Stepwise changes to a minibinder against a cupin protein

The target is a cupin domain-containing protein from Aurantimonadaceae.

Target sequence: MKASLSDVLARLLKPSPDSEPADGAEAFAHGSMSLRGCLPKAGHPQTLDQDAIYLVATGHCELMQADDTTALKAGDAVFVRAGAEHRFETTSEDFSAWLVLWGPAGGEAPALPPSVFAAIDA

Starting minibinder: DEEEEEEEERELRREVRKEIVENMKKYVEEVKDTEDEDLQMFISFMRHVIREIEQTDDEEDAEFLFAIALIVFPLAIKFEAELKSQ

All structures and binding effects described here are computed, not measured.

Step 1 swaps binder phenylalanine 64 to glycine, isoleucine 71 to leucine and leucine 75 to valine. The result is a better predicted binder than the start and becomes the baseline. Phe64 lay against target Met1, Lys2, Ala3, Phe28 and Leu35, whereas glycine only grazes Met1 and Phe28. In exchange, Leu71 settles on target Leu55 and Trp98, Val75 adds target Ile53, and binder Ile68 reaches target Phe28 and Met33. This hydrophobic packing may outweigh the loss of a salt bridge and a hydrogen bond to target Arg81, though no single swap can take the credit.

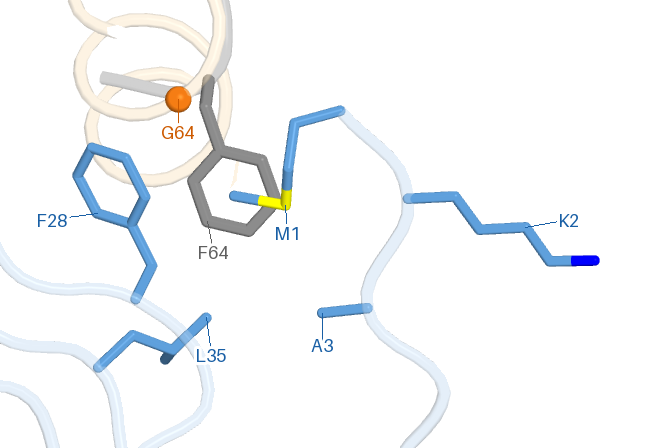
Phenylalanine 64 to glycine near target Met1, Phe28 and Leu35, with the old side chain gray, the new one orange and target residues blue. Dashes in these pictures mark polar contacts in a single prediction; the text counts only contacts that most of the models share.

Step 2 swaps glutamate 37 to aspartate, leucine 65 to methionine and phenylalanine 79 to histidine. It scores below the baseline and is dropped. Met65 keeps target Phe28 and His30 but loses Met33, and binder His79 no longer meets the target's own Phe79. Position 37 stays marginal beside target Arg81. Thinner packing is a possible cause, but the swaps cannot be separated.

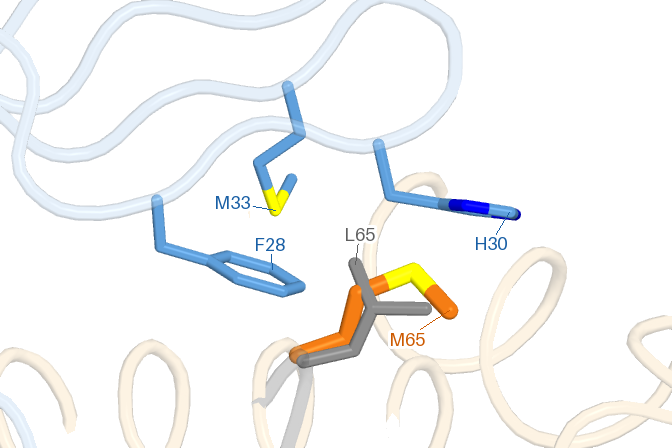
Leucine 65 to methionine beside target Phe28, His30 and Met33.

Step 3 combines glutamate 37 to alanine, methionine 41 to isoleucine and lysine 78 to serine. This variant is expected to be a far weaker binder, so the baseline stands. The binder shifts on the target, Ile41 loses target Asp51 and Val80, and Ser78 cannot make lysine's salt bridge to target Asp76. Both losses may matter, while Ala37 gives up only a faint contact.

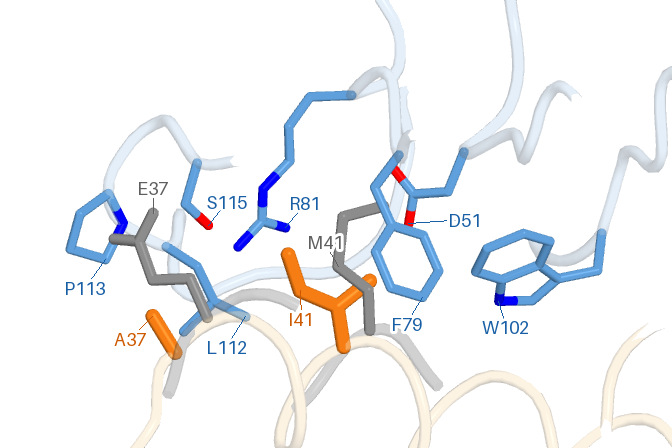
Methionine 41 to isoleucine and glutamate 37 to alanine, with target Asp51, Phe79, Arg81 and Trp102.

Step 4, alanine 67 to glutamate, scores about level with the baseline and is not kept. Alanine has no lasting contact and glutamate only brushes target Met1, which suggests that the charge sits harmlessly at the rim.

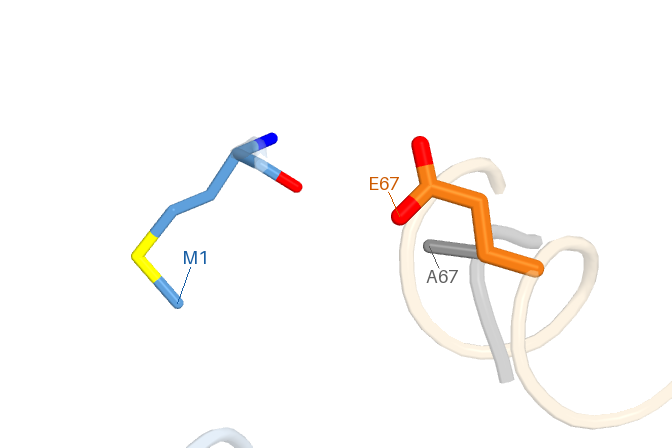
Alanine 67 to glutamate near target Met1.

Step 5 swaps serine 44 to lysine, leucine 65 to tryptophan and phenylalanine 79 to valine. It underperforms badly in silico and is discarded. The variant cannot be placed reliably, so its contacts are unknown. In the baseline, Ser44 hydrogen-bonds to target Trp102 and Glu108, and Leu65 fits against target Phe28, His30 and Met33. Much larger side chains could disrupt either site.

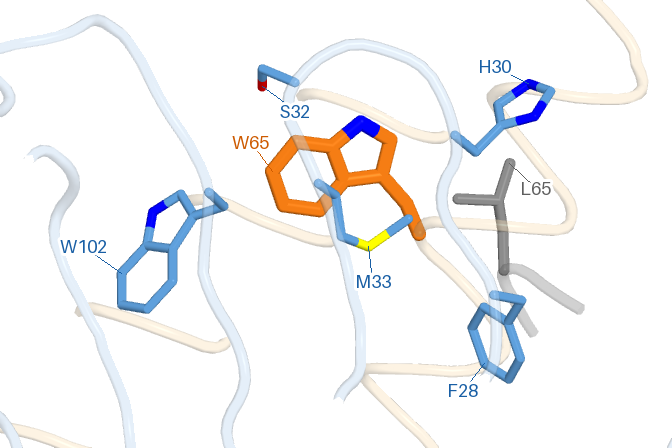
Leucine 65 to tryptophan with target Phe28, His30, Ser32, Met33 and Trp102.

Step 6, glutamate 19 to phenylalanine, leaves predicted affinity about the same, and the baseline stays. The position is on the binder's first helix, where neither side chain engages the target.

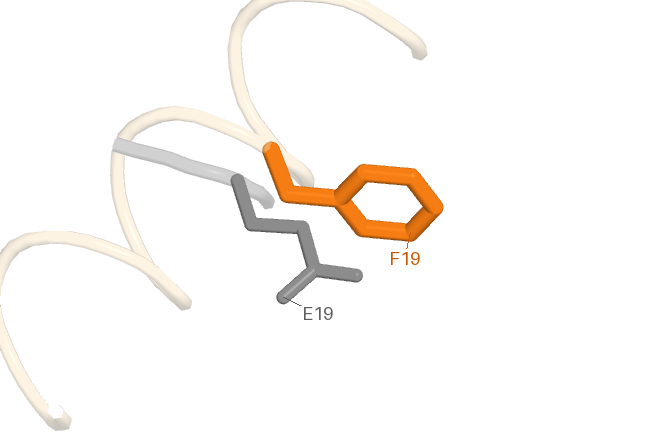
Glutamate 19 to phenylalanine, with no target residue close enough to draw.

Step 7 makes the swap methionine 41 to isoleucine alone. It gives a poorer predicted binder and is set aside. From the second helix, Met41 spans target Asp51, Phe79, Val80, Arg81 and Trp102. The shorter, branched isoleucine misses Asp51 and Val80, and binder Val75 and Phe79 also lose packing. Methionine's flexible reach seems to help seat the binder. The decline is smaller than in step 3, so the other swaps there probably added to the cost.

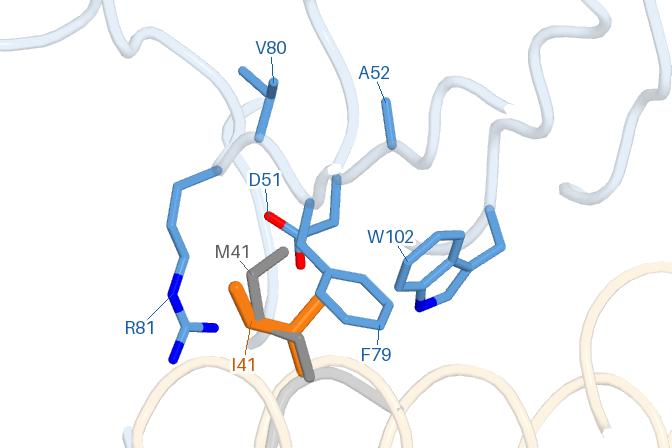
Methionine 41 to isoleucine among target Asp51, Phe79, Val80, Arg81 and Trp102.

Step 8 swaps phenylalanine 42 to aspartate, phenylalanine 45 to methionine and aspartate 61 to histidine. It scores far below the baseline and is dropped, with no dependable bound arrangement. In the baseline, Phe42 rests on target Phe79, Phe45 on target Met33, Val100 and Trp102, and Asp61 on target His30. Removing both phenyl rings and putting a charge against a nonpolar surface is a plausible cause.

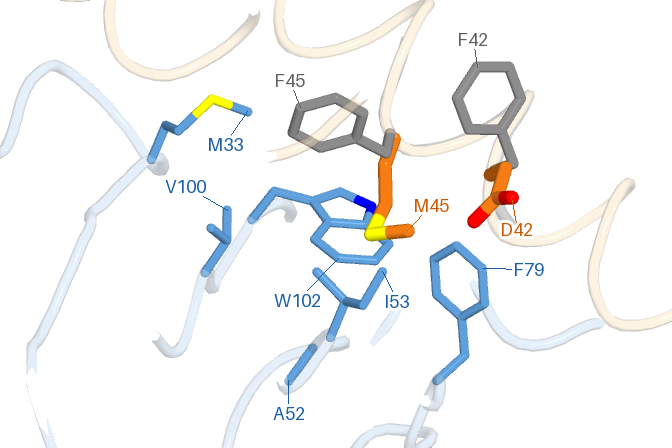
Phenylalanine 45 to methionine and phenylalanine 42 to aspartate, laid onto the earlier pose near target Met33, Phe79, Val100 and Trp102.

Step 9, aspartate 61 to serine, performs like the baseline in silico and is not adopted. Both residues lie against target His30 from the third helix, so this contact does not appear to need a negative charge.

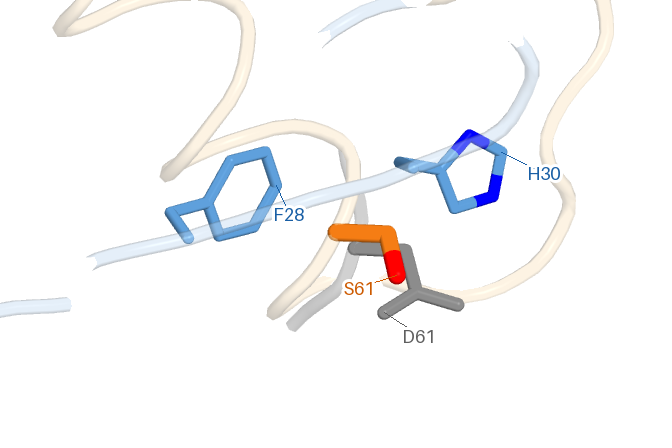
Aspartate 61 to serine beside target Phe28 and His30.

Step 10 swaps glutamate 52 to alanine, with little expected effect on affinity, and glutamate stays. Hydrogen bonds to target Ser32, including its backbone, give way to a glancing contact with target His30, while binder Asp61 gains a hydrogen bond to that histidine. Either the new bond compensates or the old ones add little, as is common where water competes for polar groups.

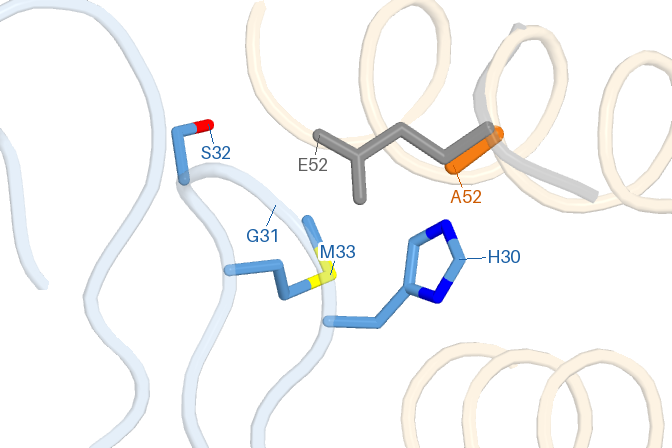
Glutamate 52 to alanine near target His30, Gly31, Ser32 and Met33.

Step 11, serine 44 to aspartate, is expected to reduce affinity and is rejected. Serine's hydrogen bonds to target Trp102 and Glu108 disappear, leaving a slight touch on Trp102, and binder His48 and Val75 each lose some packing. A hydroxyl can both donate and accept hydrogen bonds, whereas a carboxylate only accepts them and probably repels Glu108.

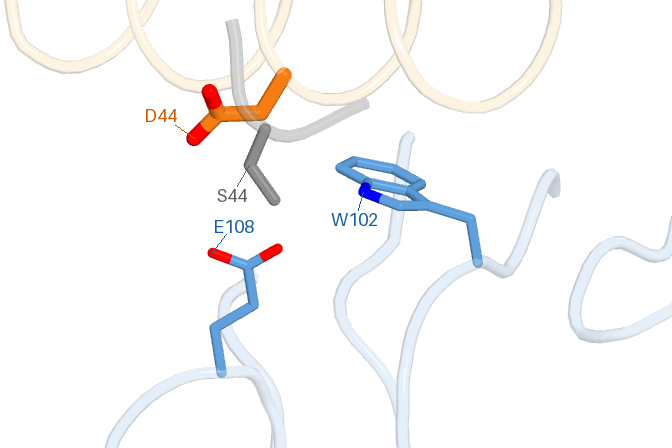
Serine 44 to aspartate beside target Trp102 and Glu108.

Step 12 swaps glycine 64 to tyrosine and scores on a par with the baseline, which is retained. Tyrosine leans on target Phe28, and binder Glu37 regains its salt bridge to target Arg81, but binder His48 loses packing against target Glu108. With such different residues faring alike, small size at position 64 seems an unlikely explanation for step 1.

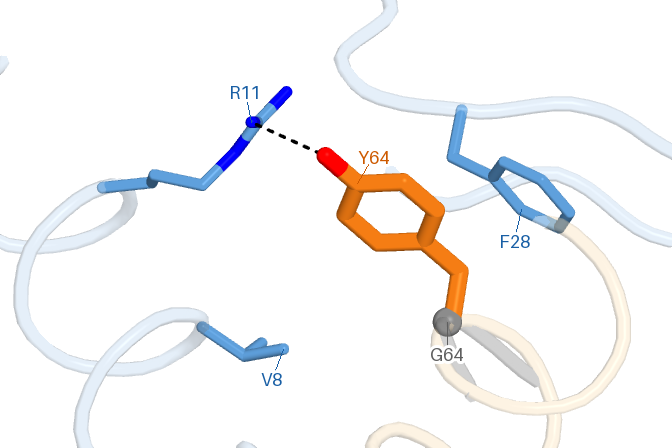
Glycine 64 to tyrosine near target Val8, Arg11 and Phe28, with the old binder laid onto the new pose.

Step 13 brings together histidine 48 to lysine, leucine 65 to alanine and alanine 67 to asparagine. It is a much poorer predicted binder and is discarded. Its placement is too uncertain to read contacts from. In the baseline, His48 lies against target Trp102 and Gly103 and hydrogen-bonds to target Glu108. Losing that ring along with most of Leu65's nonpolar surface may loosen both contacting helices at once.

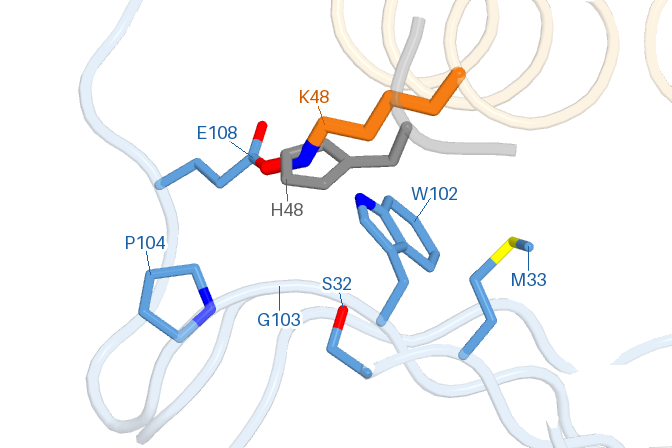
Histidine 48 to lysine with target Trp102, Gly103, Pro104 and Glu108.

Step 14, binder phenylalanine 79 to leucine, is expected to enhance affinity and becomes the new baseline. The old ring lay against target Phe79, which leucine hardly reaches, but binder Val75 now packs there. The smaller residue may let this end of the third helix fit better. It also suggests that losing the ring contact does not by itself explain step 2 or step 5.

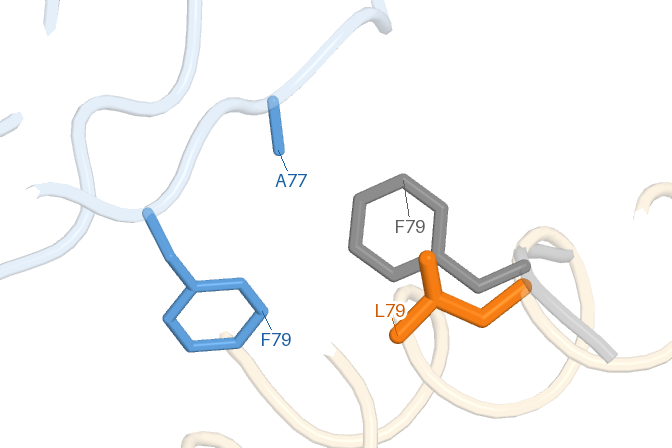
Binder phenylalanine 79 to leucine beside target Ala77 and Phe79.

Step 15, aspartate 38 to tyrosine, underperforms the new baseline in silico and is dropped. Both side chains sit against target Phe79 from the second helix, and the contacts do not explain the decline.

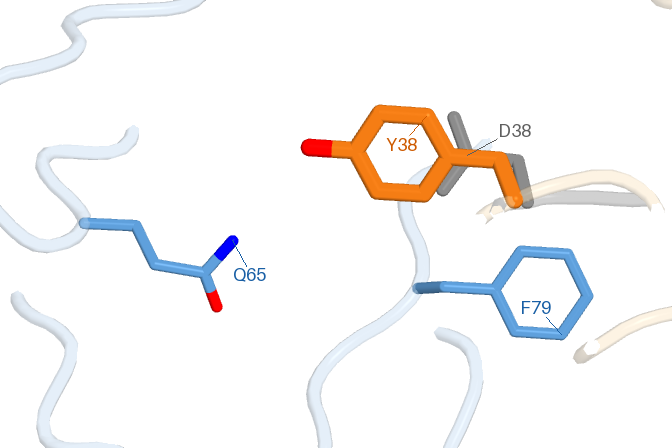
Aspartate 38 to tyrosine near target Gln65 and Phe79.

Step 16 swaps glutamine 55 to alanine, giving a comparable predicted binder that is not carried forward. Although the position is on the second helix, neither residue holds a contact with the target.

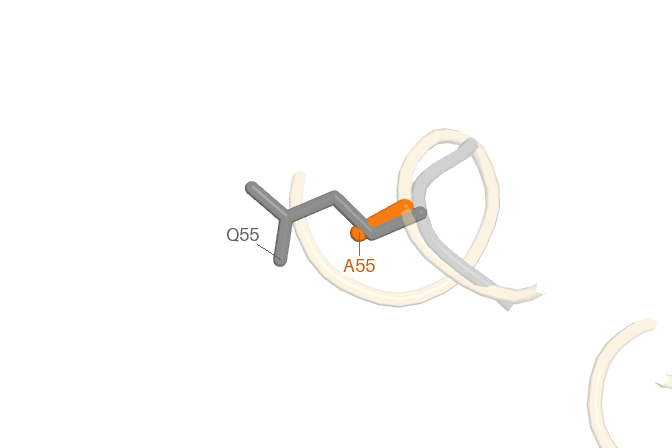
Glutamine 55 to alanine, with no target residue near enough to show.

Step 17 swaps aspartate 61 to threonine, leucine 65 to tyrosine and valine 72 to histidine. It is expected to be a much weaker binder and is rejected, with no trustworthy pose. Tyrosine adds bulk where Leu65 met target Phe28, His30 and Met33, and histidine puts a polar ring where Val72 met target Ile53. These seem likelier causes than the swap at 61, which tolerated serine, but none is isolated.

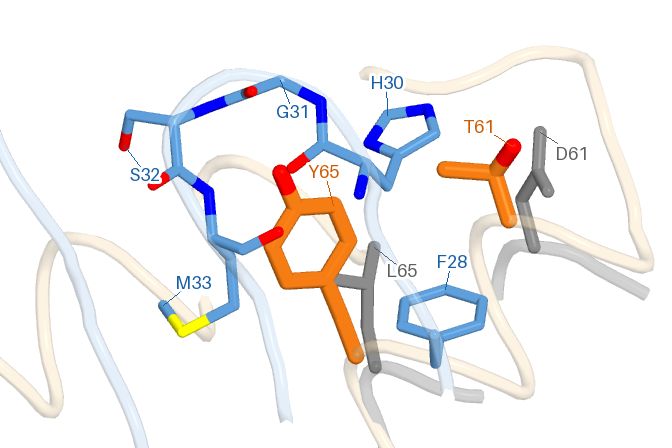
Leucine 65 to tyrosine and aspartate 61 to threonine, laid onto the earlier pose beside target Phe28, His30 and Met33.

Step 18 swaps phenylalanine 42 to valine, glutamate 63 to proline and leucine 71 to methionine. It scores below the baseline and is not kept. Val42 still meets target Phe79, and Met71 adds target Leu35 to Leu55 and Trp98, yet binder Leu65 and Ile68 both lose target Met33. Pro63 gives up only a faint touch on target Met1, but proline lacks a backbone hydrogen-bond donor and could distort the third helix. The smaller side chain at 42 may also contribute.

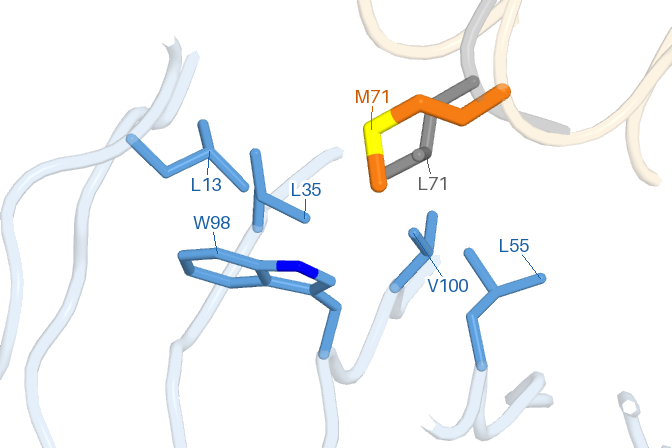
Leucine 71 to methionine among target Leu13, Leu35, Leu55, Trp98 and Val100.

Step 19 swaps serine 44 to leucine, phenylalanine 45 to valine and alanine 67 to phenylalanine. The combination is expected to reduce affinity sharply, and the baseline holds. Leu44 trades serine's hydrogen bonds for contact with target Leu112. Val45 keeps target Trp102 and gains Ile53 but loses Met33 and Val100, while binder Met41 comes away from target Asp51 and Trp102. Phe67 finds new packing on target Ala3, Leu35 and Trp98, apparently too little to offset the losses along the second helix.

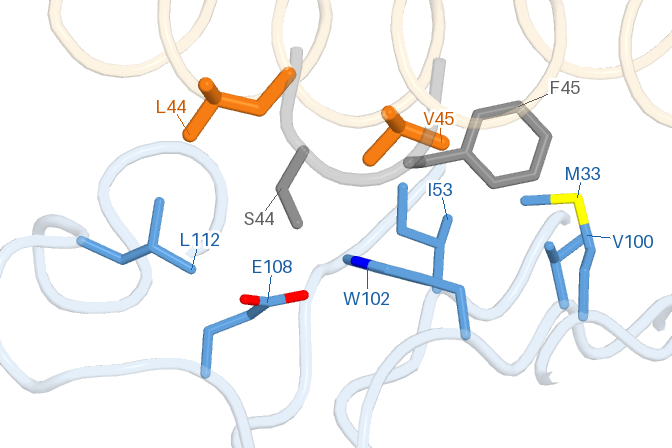
Phenylalanine 45 to valine and serine 44 to leucine, with target Met33, Ile53, Val100, Trp102, Glu108 and Leu112.

The best design overall is the baseline from step 14, which carries Gly64, Leu71 and Val75 from step 1 together with Leu79. It is a far better predicted binder than the start, and its interface is modelled with confidence.

Final minibinder: DEEEEEEEERELRREVRKEIVENMKKYVEEVKDTEDEDLQMFISFMRHVIREIEQTDDEEDAEGLFAIALLVFPVAIKLEAELKSQ

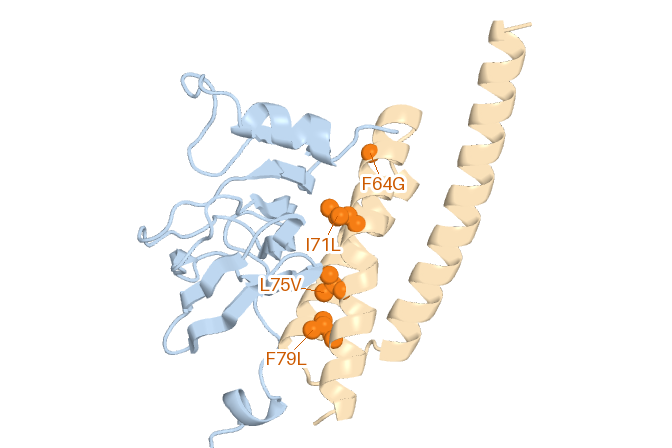
The final complex, with the target pale blue, the binder pale orange and side chains that differ from the start as orange spheres.

For this target, the predictions favor two helices covering a largely hydrophobic face of strands. On the binder's second helix, the clearest preferences are a long, flexible Met41 reaching target Asp51, Phe79, Arg81 and Trp102, and a small hydroxyl at Ser44 bonding to target Trp102 and Glu108. Rings also appear useful, although they were changed only in combinations: Phe42 on target Phe79, Phe45 on target Met33, Val100 and Trp102, and His48 beside target Trp102 and Glu108.

On the third helix, the predictions favor aliphatic side chains of moderate size. Leu65 and Ile68 cover target Phe28 and Met33, Leu71 covers target Leu55 and Trp98, and Val72 and Val75 meet target Ile53, with leucine preferred to phenylalanine at binder position 79. Binder Lys78 adds a salt bridge to target Asp76 that may be worth preserving. Binder positions 19, 52, 55, 61, 64 and 67 each tolerate the swap tried there alone.

The predictions argue against isoleucine at binder position 41, aspartate at 44 and tyrosine at 38. With less certainty, they also argue against replacing Leu65, putting polar residues at 42 or 72, placing proline in the third helix, or giving up central contacts for extra packing at the rim.